# Designing a minibinder for an iron-molybdenum cofactor biosynthesis domain

This site posed a problem of mixed chemistry: greasy side chains lay among basic residues and exposed backbone, so a binder had to cover nonpolar surface without stranding polar groups. The target was a dinitrogenase iron-molybdenum cofactor biosynthesis domain-containing protein from Gammaproteobacteria. All structures and mutational effects here were inferred from computer predictions, not measured.

Target sequence: MDLQLSNEVALRISMASKSLPELGTKSFLGLLIQHLGEPLSAQKLMSLSPKSFRILVSSVDKRVNNQAVNQALAVLTSQEITLQQPPKPSNKGPLSGAKLKVAVTSNQGETLDGHFGSCLRFLVYEVNALESQLVDVREIDGTQRGEKRTDANLALIKDCHMLFTLSIGGPAAAKVTRANIHPIKKTVETHVDTLLGDLSGVIRSNPPPWIQKLLLCES

Starting 66-residue binder: SREELREQVARLLSFFTSPEAAEALRAALARFEASGSTSPDKMLELVFNEDNKIAARRGDFKRPPQ

Backbone model:
Amino acid sequence: MDLQLSNEVALRISMASKSLPELGTKSFLGLLIQHLGEPLSAQKLMSLSPKSFRILVSSVDKRVNNQAVNQALAVLTSQEITLQQPPKPSNKGPLSGAKLKVAVTSNQGETLDGHFGSCLRFLVYEVNALESQLVDVREIDGTQRGEKRTDANLALIKDCHMLFTLSIGGPAAAKVTRANIHPIKKTVETHVDTLLGDLSGVIRSNPPPWIQKLLLCES
Amino acid sequence: SREELREQVARLLSFFTSPEAAEALRAALARFEASGSTSPDKMLELVFNEDNKIAARRGDFKRPPQ
């Protein structure tokens, strides 16, 4: 099944499905497609009425309470999601001293919550021994797949020394490593303050030789 | 180049590599240097695939990552 979902539509469905955990995201998507027809769009989602949506959800999960249904619908139809902006880079100048450039796969806010093959964007940070700073936000073309997507993602982060992600496939990780970008997998979604605070700590205390070398070459 | 690959392998071994992945990576590098029959890209791909299999057995994810 080839589904073409815009990033906005996918985000709406993913967030709304959290209020309906008994259905799961995959079942919820299928239900919406069956009711609204392909292709799904924000306009179709925002056209859902409270009455019709409650009937739709209740047809597959009769135990669902009205509060959960209302929360899910509010997310699907929210004008706030349509108007939300990705995080804004700092308008301060570059961090002083020796620093690393780090990419984080992300879907919402300043959070490591993305997978390399499917995330919405890269958040790019400068990190030194004391602090970190968001310096760029690079949106990913969600219509690309496979090797073309891997190559496009790599091009977006070629200037980075490290990549944090929740997962990365073997072929992609090999390409990233061969491009002198160190991929680091985390098993749990993490706010960048914690993630990069730990990295600043490593830089401050006892960085491994390859990080020491990178810091000496940084201009 | 061979020196560039060794440096990249050393980075992986020095930071965030699981013990099982580290052993696989050392073995893969030794085989590559002995024969040279596998490209550096393919060698790394196989090691990362093995690391992903280990993570899947641990329950870290249901589907192979991309």

The binder approached with helices 1 and 3 and adjoining loops. Each variant was built on, and compared with, the current lead, initially this starting design.

## Glu7Met/Gln8Asn/Leu12Asn/Phe16Asn

This variant was computed to be strongly unfavorable. In helix 1, Glu7 had formed a salt bridge with target Lys213, and Gln8 had hydrogen-bonded to target Thr177, Arg178 and Asn180. Leu12 and loop residue Phe16 had rested on target Thr177 and Ile184, respectively. No reliable pose remained, perhaps because small amides replaced nonpolar packing.

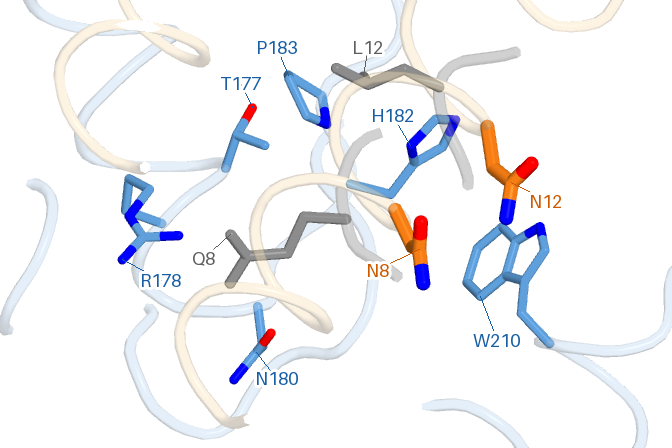
Gln8Asn and Leu12Asn overlaid on the earlier pose near target Thr177, Arg178 and Asn180, with old side chains gray, new ones orange and target residues blue. Throughout, dashed lines are the polar contacts of just the one model drawn; the text follows the consensus of the predictions, so the two can differ.

## Arg11Leu/Leu12Lys/Pro40Leu/Glu45Thr

These mutations were also computed to be highly unfavorable, leaving the docking uncertain. Arg11 had lain against target Trp210, while in helix 3, Pro40 had met target Arg178, and Glu45 target Gly170 and Pro171. Putting a charge at Leu12's packing position may have hurt, but it was not tested alone.

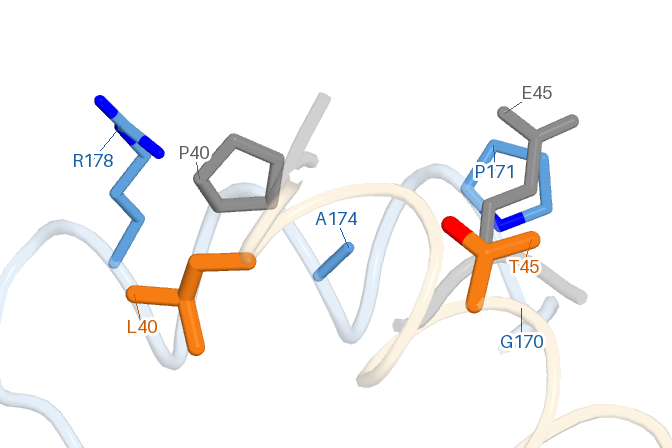
Glu45Thr and Pro40Leu with target Gly170, Pro171, Ala174 and Arg178.

## Glu4Arg/Glu7Lys/Leu12Phe/Pro65Ala

The computed effect was sharply unfavorable. Glu4 had hydrogen-bonded to target Asn180, and Pro65, in the tail, had touched target Ser167 and Ile168. Two charge reversals on helix 1, one facing target Lys213, could have caused repulsion, though the placement was too uncertain to tell.

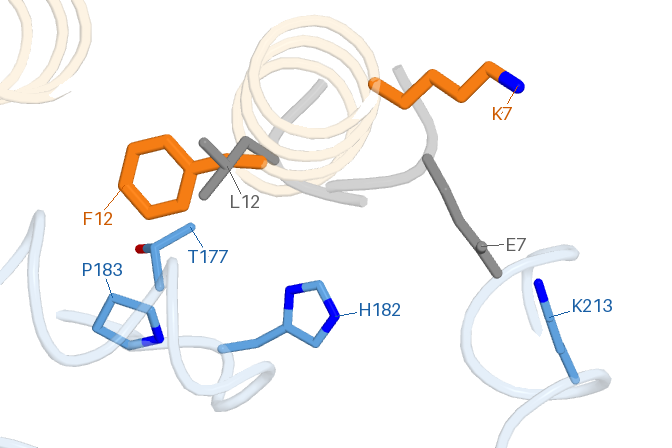
Leu12Phe and Glu7Lys with target Thr177, His182, Pro183 and Lys213.

## Leu5Phe/Ser14Asp/Phe16Leu/Glu45Phe

This set was computed to be unfavorable by a wide margin, with no dependable pose. Leu5 had only grazed target Arg178, but Ser14 had hydrogen-bonded to target Trp210. A charge beside that indole, or a bulky ring at binder position 45 against target Gly170, might have fitted poorly.

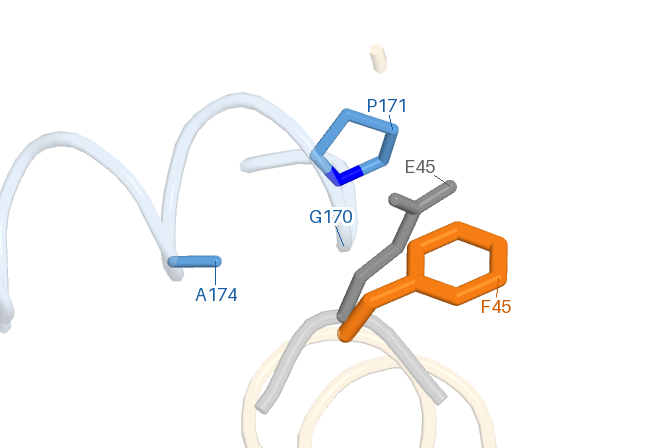
Glu45Phe with target Gly170, Pro171 and Ala174.

## Glu7Asp/Leu12Val/Asn52Tyr/Arg63Ile

Together these were computed to be strongly unfavorable. Asn52 in helix 3 had hydrogen-bonded to target Lys185 and the backbone of Ile168, whereas Arg63 had no lasting partner. Tyrosine probably could not copy the compact amide's geometry, and positions 7 and 12 lost reach. The model could not place the binder with confidence.

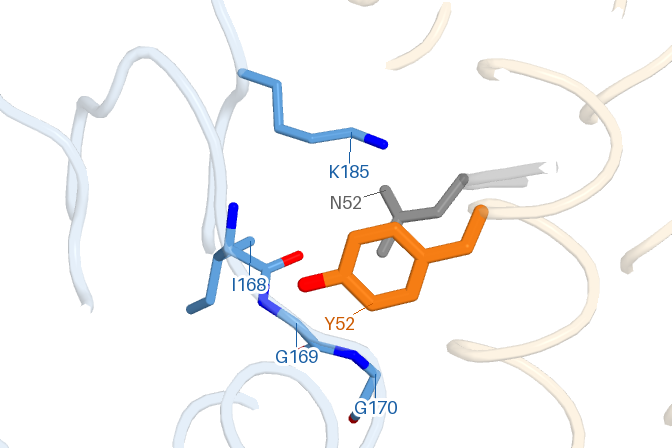
Asn52Tyr overlaid on the earlier pose with target Ile168, Gly169, Gly170 and Lys185.

## Arg11Met

This single mutation was computed to be highly unfavorable, and the pose became unreliable. Arginine had leaned on target Trp210, and methionine gave up the charge that can favor an aromatic face. That contact may have mattered in this particular arrangement.

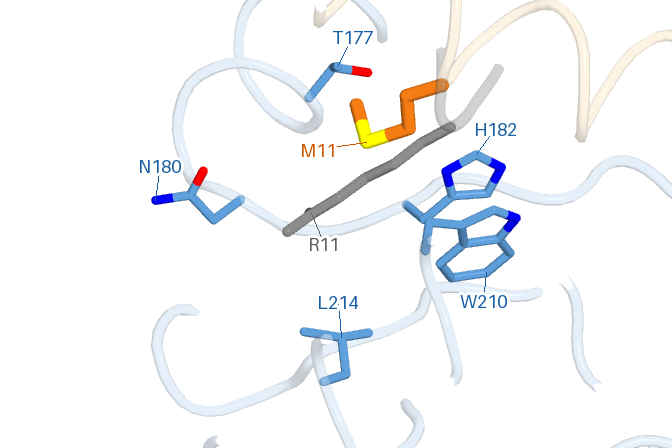
Arg11Met with target Thr177, Asn180, His182 and Trp210.

## Glu7Lys/Phe15Met/Asp41Asn/Asn52Ser

The variant was computed to be sharply unfavorable, without a trustworthy docking. Phe15, just past helix 1, had covered target Met162, Ile184 and Trp210, and Asp41 in helix 3 had paired with target Arg178. Removing that ring and the acids of two salt bridges offered several possible causes.

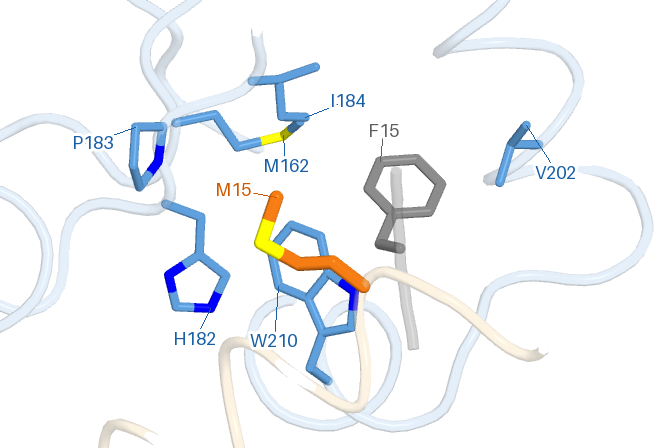
Phe15Met with target Met162, His182, Ile184 and Trp210.

## Ala56Pro

Proline here was computed to be strongly unfavorable, and no convincing pose emerged. Ala56 had no consistent target contact, so lost contacts did not explain the result. Proline lacks a backbone NH and may have distorted helix 3.

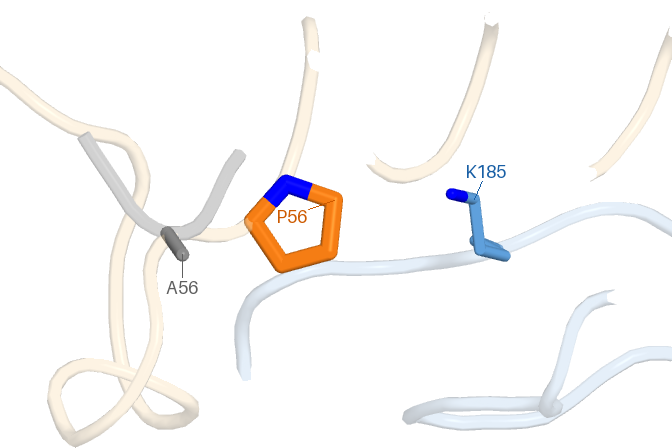
Ala56Pro overlaid on the earlier pose with target Lys185.

## Phe15Tyr/Glu45Tyr/Asp60Gln/Gln66Arg

The computed outcome was again very unfavorable, with the binder's position unresolved. Loop residue Asp60 had only brushed target Thr187, and Gln66 had made a backbone-to-backbone hydrogen bond with target Gly169. Adding a hydroxyl to Phe15 in its nonpolar surroundings was one plausible cost.

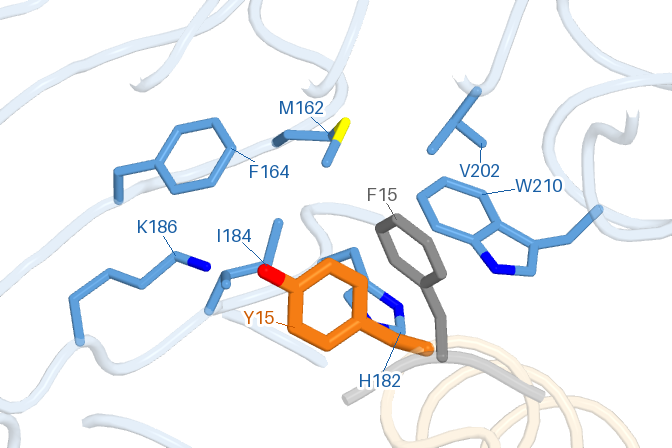
Phe15Tyr with target Met162, Phe164, Ile184 and Trp210.

## Phe16Tyr/Glu45Ser/Asn52Gln/Asp60Ser

Although partly conservative, this set was computed to be highly unfavorable. Serine offered less surface than Glu45 had laid on target Gly170 and Pro171, and glutamine may have overshot Asn52's hydrogen-bond partners. No firm pose was available to check either idea.

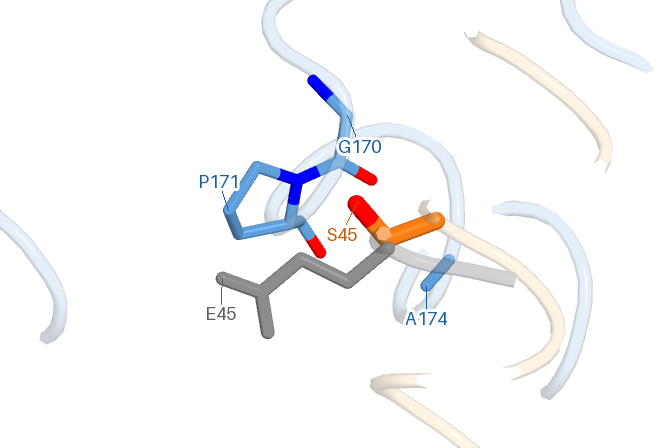
Glu45Ser with target Gly170, Pro171 and Ala174.

## Ser1Leu/Glu7Asn/Leu44Thr/Pro65Ala

These changes were computed to be strongly unfavorable, and the docking was again doubtful. Ser1 had scarcely reached target Arg178, but Leu44 in helix 3 had nestled against target Ala174, Thr177 and Arg178. Threonine, shorter and less suited to helices, probably filled that space poorly. The starting design remained the current lead.

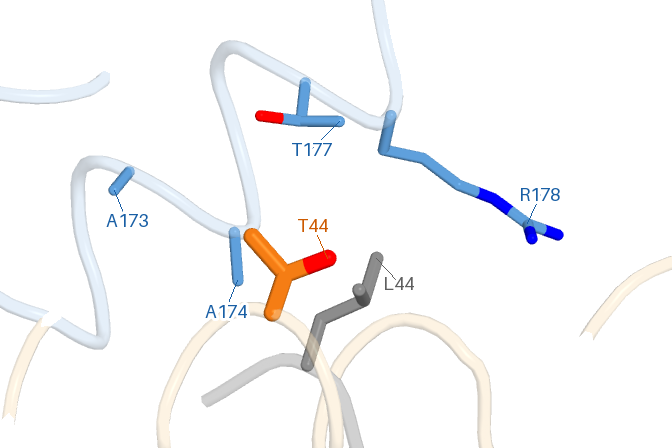
Leu44Thr with target Ala173, Ala174, Thr177 and Arg178.

## Asp51Arg

This charge reversal in helix 3 was computed to be strongly favorable and became the current lead. Asp51 had formed a salt bridge with target Lys185. Arginine instead hydrogen-bonded to target His182 and the backbone of Pro183, and the binder shifted.

Binder Phe15 gained packing on target Pro208, Asp41 on Ala174, and Phe48 on Ile168, while Gln8 lost its hydrogen bonds to target Thr177 and Arg178. The long hydrogen-bond donor apparently supported a better-packed arrangement, worth more than the original ion pair.

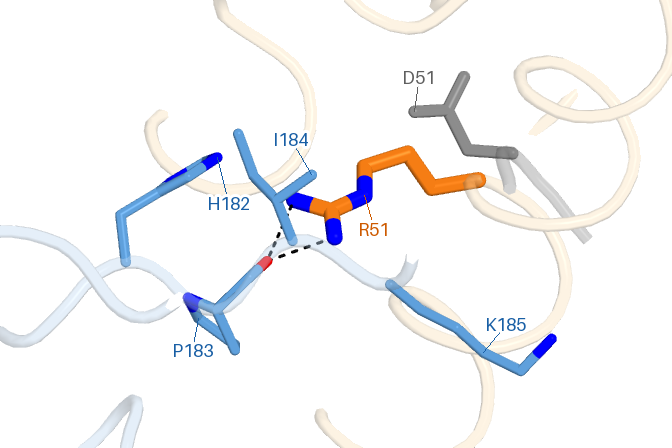
Asp51Arg with target His182, Pro183, Ile184 and Lys185, the old binder overlaid on the new pose.

## Arg11Met on the Asp51Arg background

This time the mutation was computed to be roughly neutral and was not kept. Arginine had touched target Trp210, while methionine also reached Asn180 and His182. Binder Gln8 gained hydrogen bonds to target Asn180 and the Arg178 backbone. More contact brought no clear benefit, but the contrast with the earlier attempt showed that tolerance at position 11 depended on the rest of the binder.

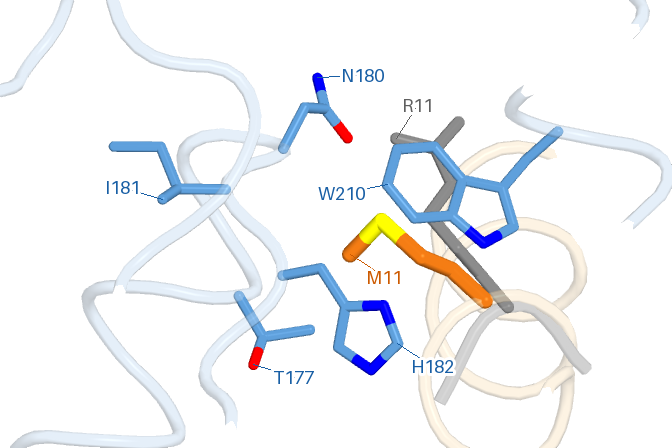
Arg11Met with target Asn180, Ile181, His182 and Trp210.

## Glu7Lys/Arg11Met/Asp41Glu/Arg57Lys

This combination was computed to be favorable and became the current lead, retaining Arg51. Met11 extended arginine's contact with target Trp210 to Asn180, Ile181 and His182, and its backbone hydrogen-bonded to His182. Glu41 preserved aspartate's packing and its salt bridge with target Arg178. Binder Gln8 gained hydrogen bonds to target Arg178 and Asn180.

Positions 7 and 57 had no persistent target contact before or after, Glu7's original salt bridge having already gone. Since Arg11Met alone had been neutral, the gain presumably needed at least one of the other mutations, but none was isolated.

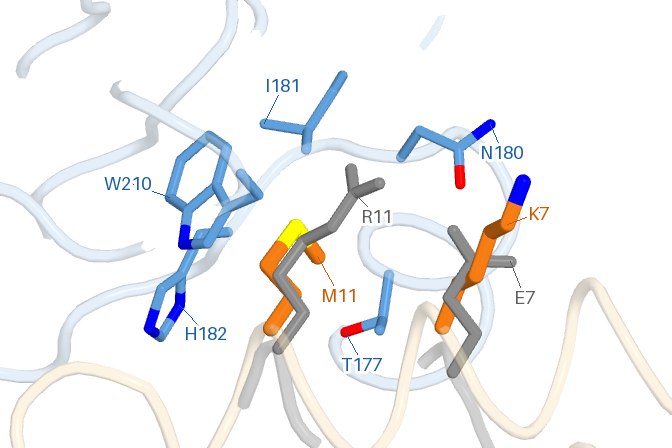
Arg11Met and Glu7Lys with target Asn180, Ile181, His182 and Trp210.

## Met11Arg/Arg51Asp/Phe61His/Pro64Leu

This variant was computed to be strongly unfavorable and docked differently. The restored Arg11 only skimmed target Thr177 and His182, and Asp51 traded arginine's packing on His182 for the old Lys185 salt bridge.

Loop residue Phe61 had occupied a largely nonpolar patch of target Met162, Phe164, Asp198, Leu199 and Val202. The more polar histidine left it and just brushed target Pro21 and Glu22. Position 64 lacked a stable contact either way. Losing both Arg51 and the phenyl ring probably contributed, though their effects could not be separated.

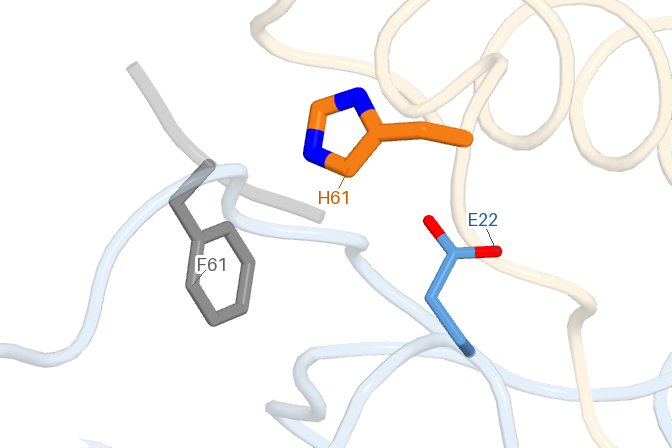
Phe61His with target Glu22, the old binder overlaid on the new pose.

## What the predictions favored

The best design overall was Glu7Lys/Arg11Met/Asp41Glu/Asp51Arg/Arg57Lys, computed to be far more favorable than the start and modelled with a confident interface.

Final binder: SREELRKQVAMLLSFFTSPEAAEALRAALARFEASGSTSPEKMLELVFNERNKIAAKRGDFKRPPQ

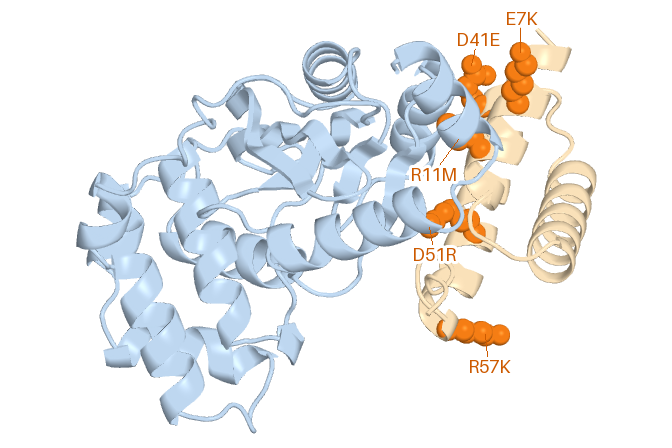
The final complex, with the target pale blue, the binder pale orange and side chains that differ from the start shown as orange spheres.

The predictions most clearly favored arginine over aspartate at binder position 51, beside target His182. The preferred pose also used aromatic, nonpolar rings: Phe15 against target Met162, Val202, Pro208, Trp210 and Ile211, Phe48 against Ile168, Ala173 and Pro183, and Phe61 on the patch around Phe164. Aliphatic Leu12 and Leu44 covered target Thr177, while Met11 suited the His182 and Trp210 surface once Arg51 was present.

Polar binder residues completed the fit: an amide at 8 for target Arg178 and Asn180, a small hydroxyl at 14 for Trp210, and acids at 41 and 60 for Arg178 and Lys186. Most of these preferences rested on modelled contacts and grouped mutations. The predictions argued against proline at 56 in helix 3, against restoring Asp51 merely to regain a salt bridge and, more tentatively, against smaller or more polar side chains at the main leucine and phenylalanine packing positions.